# Fitting a nanobody to a FimD/PapC C-terminal domain

A protein surface built from β-strands poses a mixed chemical problem. Exposed backbone groups need hydrogen-bond partners, nonpolar side chains favor cover, and charged ones are costly to pull out of water. A binder has to accommodate all three within a small area.

Here the binder is a nanobody, and the target is a FimD/PapC C-terminal domain-containing protein from an unclassified Lysobacter, possibly just one domain of it. All structures and binding changes reflect a computational model's assessment of each interface; none is measured.

Target sequence: MRFSIQKIRAAVLILHDAAGQALPVGTRVHGPGGTDAVVGYDGEVYLESLQDHNDLRIDTPAGACRVRFDYPAHAQGIARIGPLSCAAQVSP

Starting nanobody: QVQLQESGGGLVQAGGSLRLSCAVSGSISRIYQSGWYRQAPGKQREFVASISLTGRTHYRDSVKGRFTISRDNAKNTVYLQMNSLKPEDTAVYYCNAIVLESGGRRIYDLYWGQGTQVTVSS

Predicted starting complex, target first:
């Protein structure tokens, strides 16, 4: 019998705006490799295939913003990460 | 493609019970989160309850202890058991779900049902 061992980086992120309020239900989060998800109740969003270092774009009614975070090195199963404040995109 | 259909609404006396169902149909790979919201005439739609993939639940404070959200993954159906109903629970109840469709792209989308009327008389 042979098992394929894969590192699974799945998480529920808890996303807030700059004022500390949960992002609205339905807010689009752009995940790695073209994976997309939507924010559910209480700012929670489920993502898979996360990287060790993440920088995700989020499209809110107030405009685009980003969250940056590291995936916990020793997480087992689905990690819970946050609250994370979604920072507005800054143009060079 | 993905459709949500509520049932179980109706007229009930205060203190009574109703059980709402929300059947999710279509090409479904996974449902991450389902929820119930309600809207009374002239008011904004408000959160009632949610249940996540892991079974984690949340409730609006005014319904805690009276309402219970649950689901049957084999049937892709979400339930709201409403006990000790009060006139202020009168509203149209909507379900929603965050769904990964079958068939290739790894995109979760939000879907809403059409709503079912709940009326609680004194």
């Amino acid at each position: 019998m042979r098992f394929s061992i894969q590192k699974i980086r799945a998480a529920v992120l808890i996303l807030h705006d700059a004022a500390g309020q949960a992002l609205p239900v339905g807010t689009r989060v752009h995940g790695p490799g073209g994976t997309d998800a939507v924010v559910g109740y209480d700012g929670e969003v489920y993502l898979e295939s996360l990287q060790d270092h993440n920088d995700l774009r989020i499209d809110t009614p107030a405009g685009a913003c980003r969250v940056r975070f590291d995936y916990p090195a020793h997480a087992q199963g689905i990690a819970r990460i946050g609250p994370l404040s979604c920072a507005a995109q800054v143009s060079p | 493609q993905v459709q949500l259909q509520e049932s179980g609404g109706g007229l009930v006396q205060a203190g009574g019970s109703l059980r709402l169902s929300c059947a999710v149909s279509g090409s479904i790979s996974r449902i991450y989160q389902s929820g119930w919201y309600r809207q009374a005439p002239g008011k904004q739609r408000e959160f009632v309850a949610s249940i996540s993939l892991t079974g984690r639940t949340h409730y609006r404070d005014s319904v805690k202890g009276r309402f219970t959200i649950s689901r049957d993954n084999a049937k892709n159906t979400v339930y709201l058991q409403m006990n000790s109903l009060k006139p202020e629970d009168t509203a149209v109840y909507y379900c929603n779900a965050i769904v990964l469709e079958s068939g290739g792209r790894r995109i979760y989308d939000l879907y809403w049902g059409q709503g079912t009327q709940v009326t609680v008389s004194s």

Numbering is sequential along each chain, with no antibody scheme. Residues belong to the nanobody unless labeled as the target's, and CDR1, CDR2 and CDR3 are its binding loops. Each variant is compared with its parent, the best design so far.

## Variant 1: L53F/I98H

L53 in CDR2 grazes target Y46, while I98 in CDR3 rests against target V38. The predicted interaction between the target and the L53F/I98H variant suffers badly.

The model finds no reliable arrangement for the complex. Phenylalanine may crowd the interface, or polar histidine may be a poor partner for valine. The starting design remains the parent.

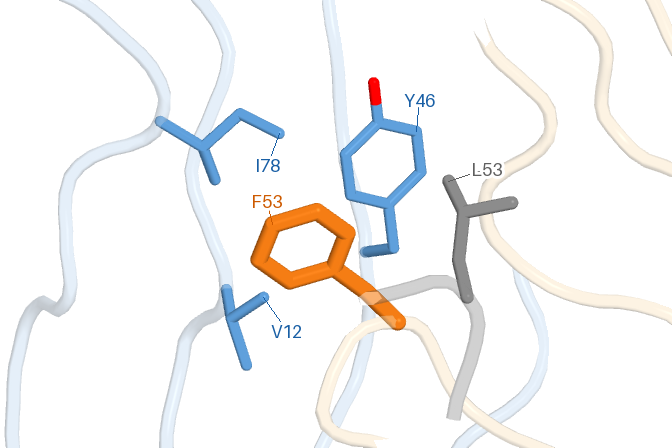
L53F near target V12, Y46 and I78, with the old side chain in gray, the new one in orange and target residues in blue. Here and below, any dashes link polar atoms that lie close in one sampled model; some don't hold up in repeat predictions, and the text doesn't count them.

## Variant 2: R30L/R105H

R30 in CDR1 forms a salt bridge with target E48, and R105 in CDR3 has no lasting contact. The R30L/R105H variant is predicted to lose affinity for the target.

Neither new residue engages the target, although Q33 gains packing against target Y41. The lost salt bridge may matter in this parent, but R105H could also contribute. Both mutations are dropped.

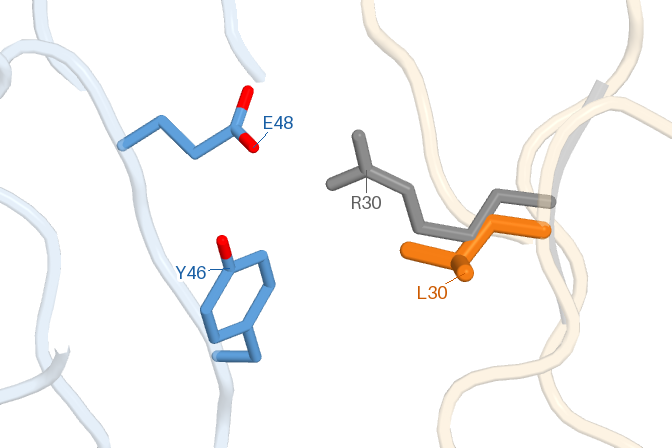
R30L beside target Y46 and E48.

## Variant 3: H58G

H58 in CDR2 lies against target Y41. Once H58G is introduced, the modeled interaction weakens sharply.

No dependable pose emerges, and histidine stays. Glycine removes the side chain and loosens the backbone, so target Y41 probably needs a substantial neighbor here.

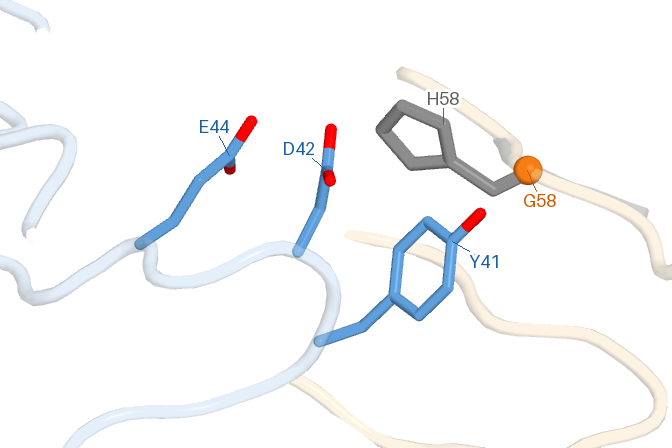
H58G with target Y41, D42 and E44.

## Variant 4: Y32W/S50R

Y32 in CDR1 leans on target Y46, and S50 in CDR2 just reaches target Y41. Introducing Y32W/S50R is predicted to lower binding greatly.

The model cannot place this nanobody with confidence, and the pair is discarded. Both replacements are larger, so crowding at either site is plausible.

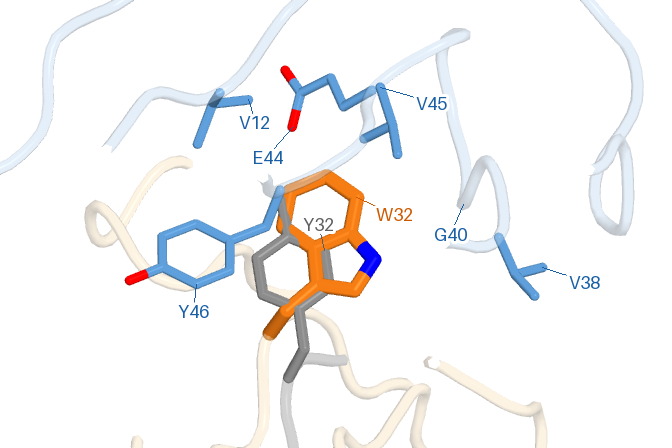
Y32W among target residues including E44, V45 and Y46.

## Variant 5: R106N

R106 in CDR3 touches target T35, pairs backbone to backbone with target D36 and forms a salt bridge with target E48. Adding R106N should make predicted binding little different.

Asparagine loses the salt bridge but keeps the other contacts, suggesting that this charge pair adds little. The parent is retained.

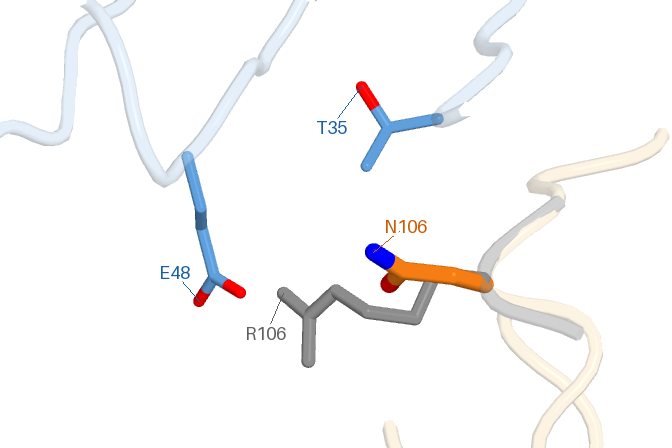
R106N near target T35 and E48.

## Variant 6: S52N

S52 in CDR2 makes no consistent contact with the target. The computed interaction between the target and the S52N variant benefits.

N52 hydrogen-bonds to target E44, probably because its amide reaches farther than serine's hydroxyl. Nearby, Q33 gains a hydrogen bond to target E44 and packing against target Y41, while Y32 meets target V45. S52N is carried forward.

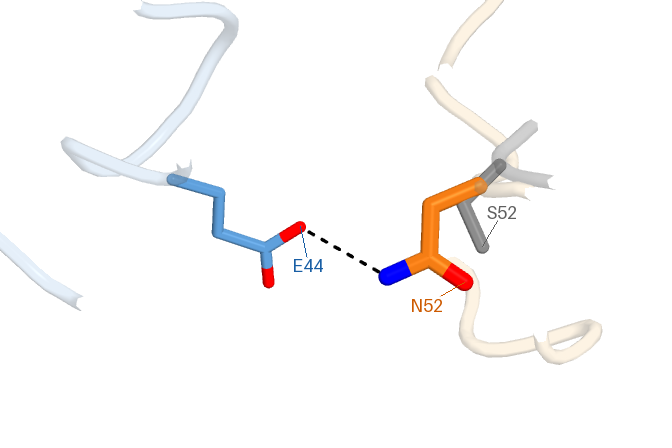
S52N beside target E44.

## Variant 7: Q33L/R56Y

Q33 in CDR1 covers target G40 and Y41, hydrogen-bonding to the latter's backbone and to target E44. R56 in CDR2 lies against target R80 despite their like charges. The Q33L/R56Y variant is expected to lose much of its affinity.

There is no trustworthy pose to inspect. Leucine cannot make glutamine's side-chain hydrogen bonds, which is a plausible cause, though this pair does not isolate it. Neither mutation is kept.

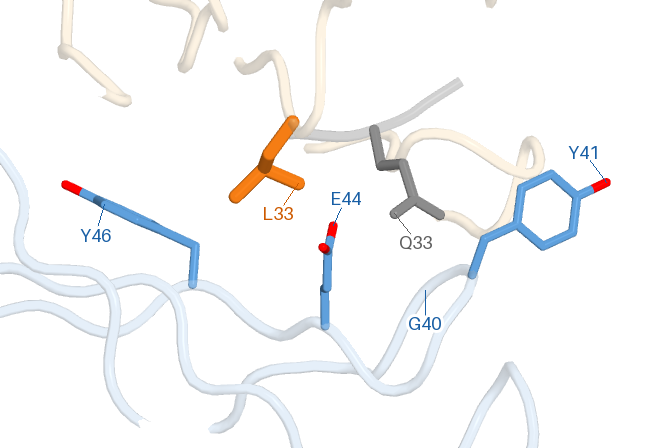
Q33L with target G40, Y41, E44 and Y46.

## Variant 8: R106N

In the parent carrying S52N, R106 still bonds to the backbone of target D36 and pairs with target E48. Once R106N is introduced, the predicted interaction persists essentially unaltered.

N106 keeps the backbone bond and touches target T35. The salt bridge again looks dispensable, and the parent stands.

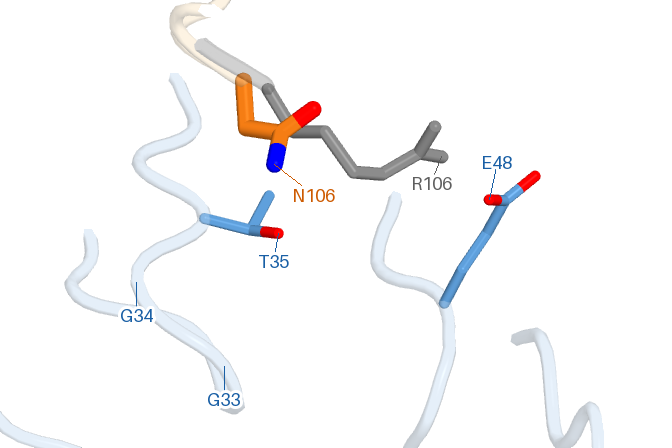
R106N alongside target G33, G34, T35 and E48.

## Variant 9: Y32I/I107R

Y32 now contacts target E44, V45 and Y46, with a hydrogen bond to the glutamate. I107 in CDR3 rests on target D36. Introducing Y32I/I107R raises predicted binding.

I32 retains only the contact with target Y46, and R107 merely brushes target D36. Y108 gains a backbone hydrogen bond to target R28 and packing against target T35. A smaller residue at 32 may let the loops settle, or arginine may suit the nearby aspartate; the contacts do not decide. Both mutations join the parent.

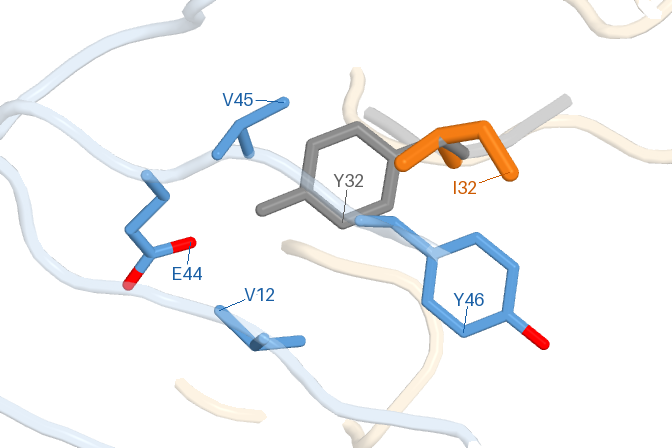
Y32I near target V12, E44, V45 and Y46.

## Variant 10: L53I

L53 now sits against target Y46 and I78. Adding L53I should make no real difference to modeled binding.

Isoleucine touches the same residues, so this hydrophobic patch seems to accept either branching pattern. Leucine stays.

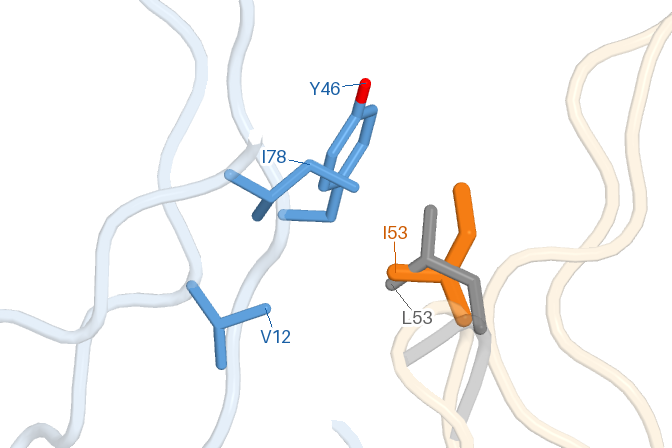
L53I with target V12, Y46 and I78.

## Variant 11: R56G/Y108E

R56 contacts target R80. Y108 in CDR3 lies against target T35, A37 and Y46, while its backbone bonds to target R28 and D36. The predicted interaction with the R56G/Y108E variant suffers.

G56 loses touch with the target. E108 keeps the backbone bonds but trades target T35 and Y46 for packing and a hydrogen bond at target V38, and R106 loses its backbone bond. Lost packing at either site, or an acid placed near target E48, could be responsible. The pair is dropped.

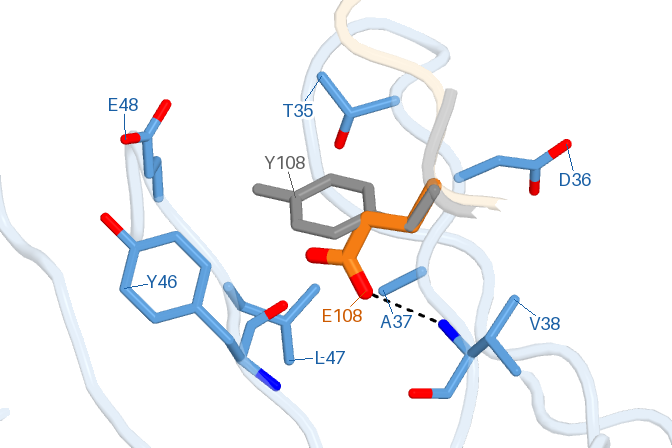
Y108E among target residues including A37, V38, Y46 and E48.

## Variant 12: I32P/Y108Q

I32 touches target Y46, as does Y108, which also covers target T35 and A37. The I32P/Y108Q variant is predicted to gain affinity.

P32 still meets target Y46. Q108 keeps its backbone bonds and its contact with target A37, and adds hydrogen bonds to the backbone of target V38 and Y46, though R106 loses its own backbone bond. Proline may stiffen CDR1, and glutamine may satisfy exposed backbone groups, but neither can take sole credit. This variant becomes the parent.

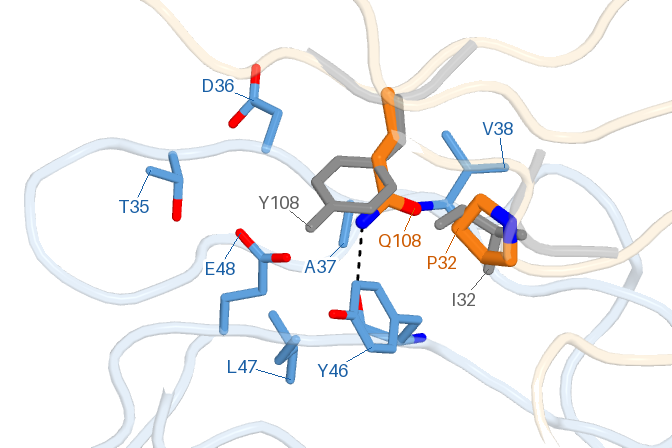
Y108Q and I32P with target residues including D36, A37, V38 and Y46.

## Variant 13: D109N

D109 in CDR3 forms a salt bridge with target R28. With D109N introduced, the computed interaction holds about steady.

Asparagine hydrogen-bonds to the same arginine, so a neutral polar partner appears sufficient. The parent keeps D109.

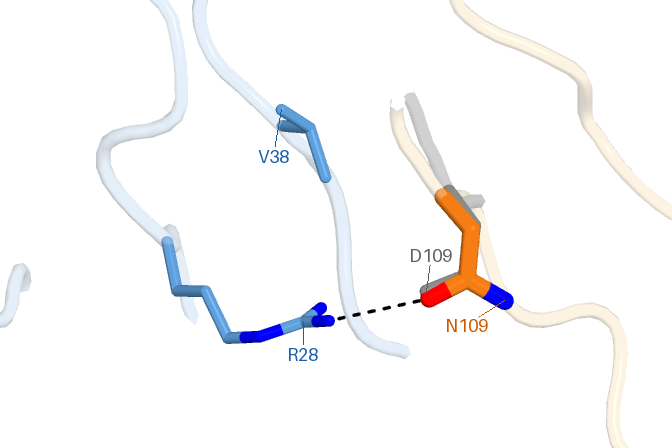
D109N near target R28 and V38.

## Variant 14: H58R/Q108Y

H58 touches target Y41 and D42 and hydrogen-bonds to the latter. Q108 bonds to the backbone of target V38 and Y46. Introducing H58R/Q108Y is expected to leave binding intact.

R58 stays against target Y41 and forms a salt bridge with target D42. Y108 exchanges glutamine's side-chain bonds for ring packing, R106 regains its backbone bond, and R30 loses a hydrogen bond to target Y46. These trades may balance, and the parent is unchanged.

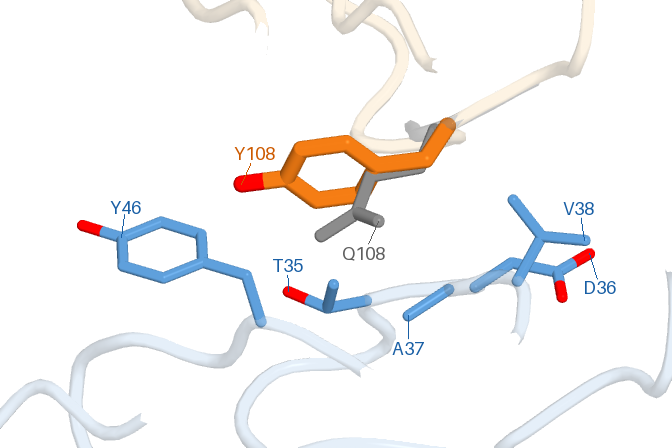
Q108Y beside target T35, D36, A37, V38 and Y46.

## Variant 15: S50A/R56Y

S50 now rests against target Y41, and R56 against target R80. Adding S50A/R56Y should leave predicted binding about the same.

A50 only skims target Y41, while Y56 contacts target R80 without the charge repulsion. H58 gains contact with target E44 but loses its hydrogen bond to target D42. The pair is not adopted, but tolerance of R56Y here points toward Q33L as the problem in variant 7.

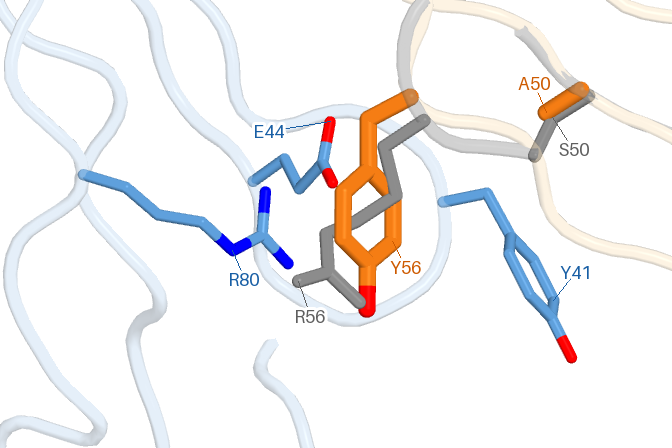
R56Y and S50A with target Y41, E44 and R80.

## Variant 16: R106G/Q108Y

R106 pairs with target E48, while Q108 reaches the backbone of target V38 and Y46. The R106G/Q108Y variant is predicted to keep roughly the parent's affinity.

G106 gives up the salt bridge but bonds backbone to backbone with target D36, and Y108 returns to target T35 and Y46. Main-chain pairing probably matters more than the side chain at 106. The parent stays.

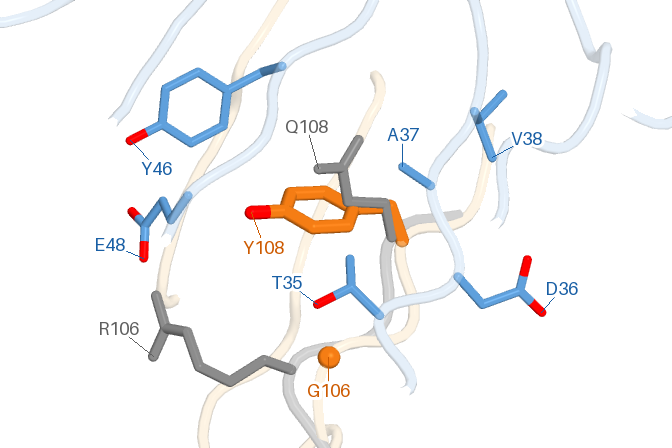
Q108Y and R106G near target residues including T35, D36, Y46 and E48.

## Variant 17: R30G/P32A

R30 forms a salt bridge with target E48 and both touches and hydrogen-bonds to target Y46, which P32 also contacts. Once R30G/P32A is introduced, the modeled interaction persists largely unchanged.

G30 has no stable contact, but A32 still meets target Y46, and L100 now lies against it too, perhaps compensating. Neither arginine nor proline appears essential here, though the parent retains both.

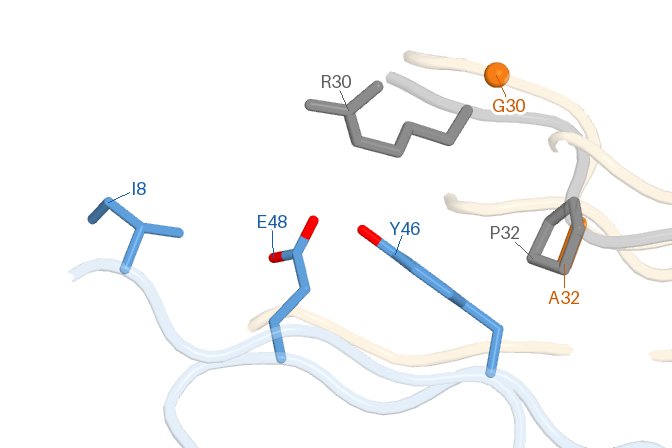
R30G and P32A with target I8, Y46 and E48.

## Variant 18: S50T/L100K

S50 contacts target Y41, and L100 in CDR3 lightly brushes target Y46 and E48. Introducing S50T/L100K leaves predicted binding much as it was.

T50 keeps serine's contact, and K100 forms a salt bridge with target E48. The cost of shedding water may offset that attraction. Neither mutation is carried forward.

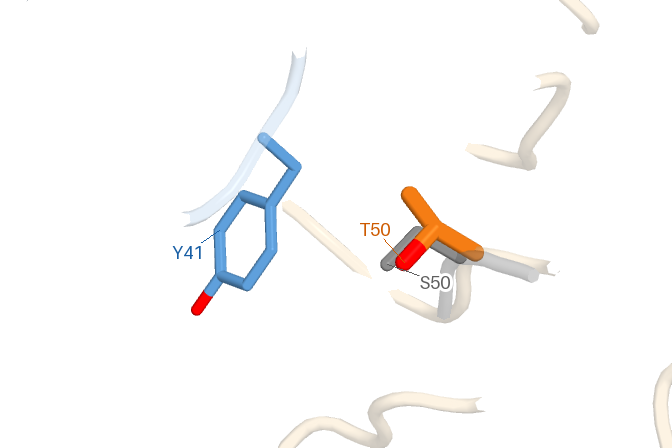
S50T beside target Y41.

## Variant 19: H58Y/D109N

H58 engages target Y41 and D42, and D109 pairs with target R28. Adding H58Y/D109N is expected to make binding little different.

Y58 lies against target Y41, D42 and E44 and hydrogen-bonds to target D42, E44 and R80. N109 hydrogen-bonds to target R28. The contacts do not explain why this richer network brings no gain, and the parent is retained.

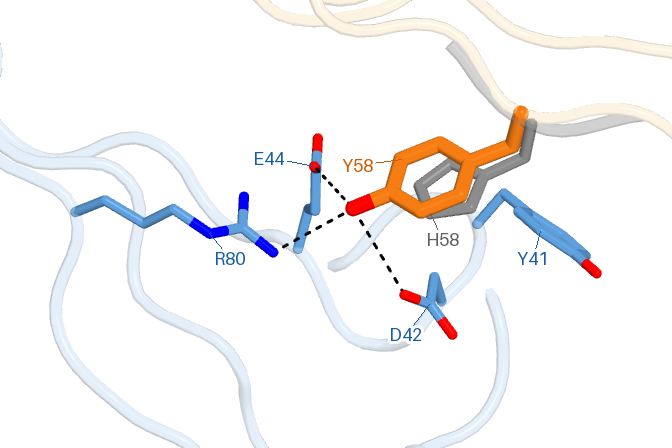
H58Y with target Y41, D42, E44 and R80.

## What this target wants from a binder

The best design is variant 12, which carries Y32P/S52N/I107R/Y108Q relative to the start. Its interface is confidently modeled, and its predicted binding is far better than the starting nanobody's.

Final sequence: QVQLQESGGGLVQAGGSLRLSCAVSGSISRIPQSGWYRQAPGKQREFVASINLTGRTHYRDSVKGRFTISRDNAKNTVYLQMNSLKPEDTAVYYCNAIVLESGGRRRQDLYWGQGTQVTVSS

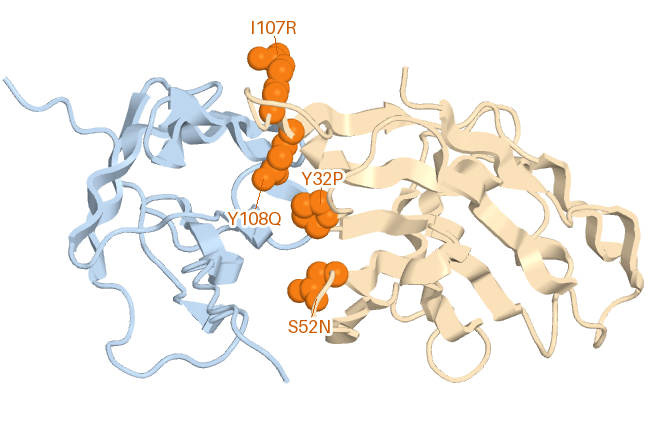
The final complex, with the target in pale blue, the nanobody in pale orange and the side chains that differ from the start as orange spheres.

The predictions favor polar amides facing target E44. N52 is the only improvement isolated by a single mutation, and Q33 bonds to both that glutamate and the backbone of target Y41. That tyrosine is also covered by F47, a small residue at 50 and a substantial one at 58, where histidine, arginine and tyrosine all appear acceptable.

Moderately sized nonpolar side chains suit the hydrophobic patches: proline or alanine at 32 against target Y46, leucine or isoleucine at 53 against target Y46 and I78, and I98 against target V38.

In CDR3, the models favor backbone pairing with target D36, glutamine or tyrosine at 108, and a polar partner for target R28 at 109. R107 forms a salt bridge with target D36 in the final model, although its contribution is never isolated. Individual salt bridges to target E48 look optional in the final design.

The clearest thing to avoid is glycine at 58. Paired mutations also argue, less certainly, against extra bulk at 32, 50 or 53, leucine at 30 or 33, histidine at 98 or 105, and glycine at 56 combined with glutamate at 108.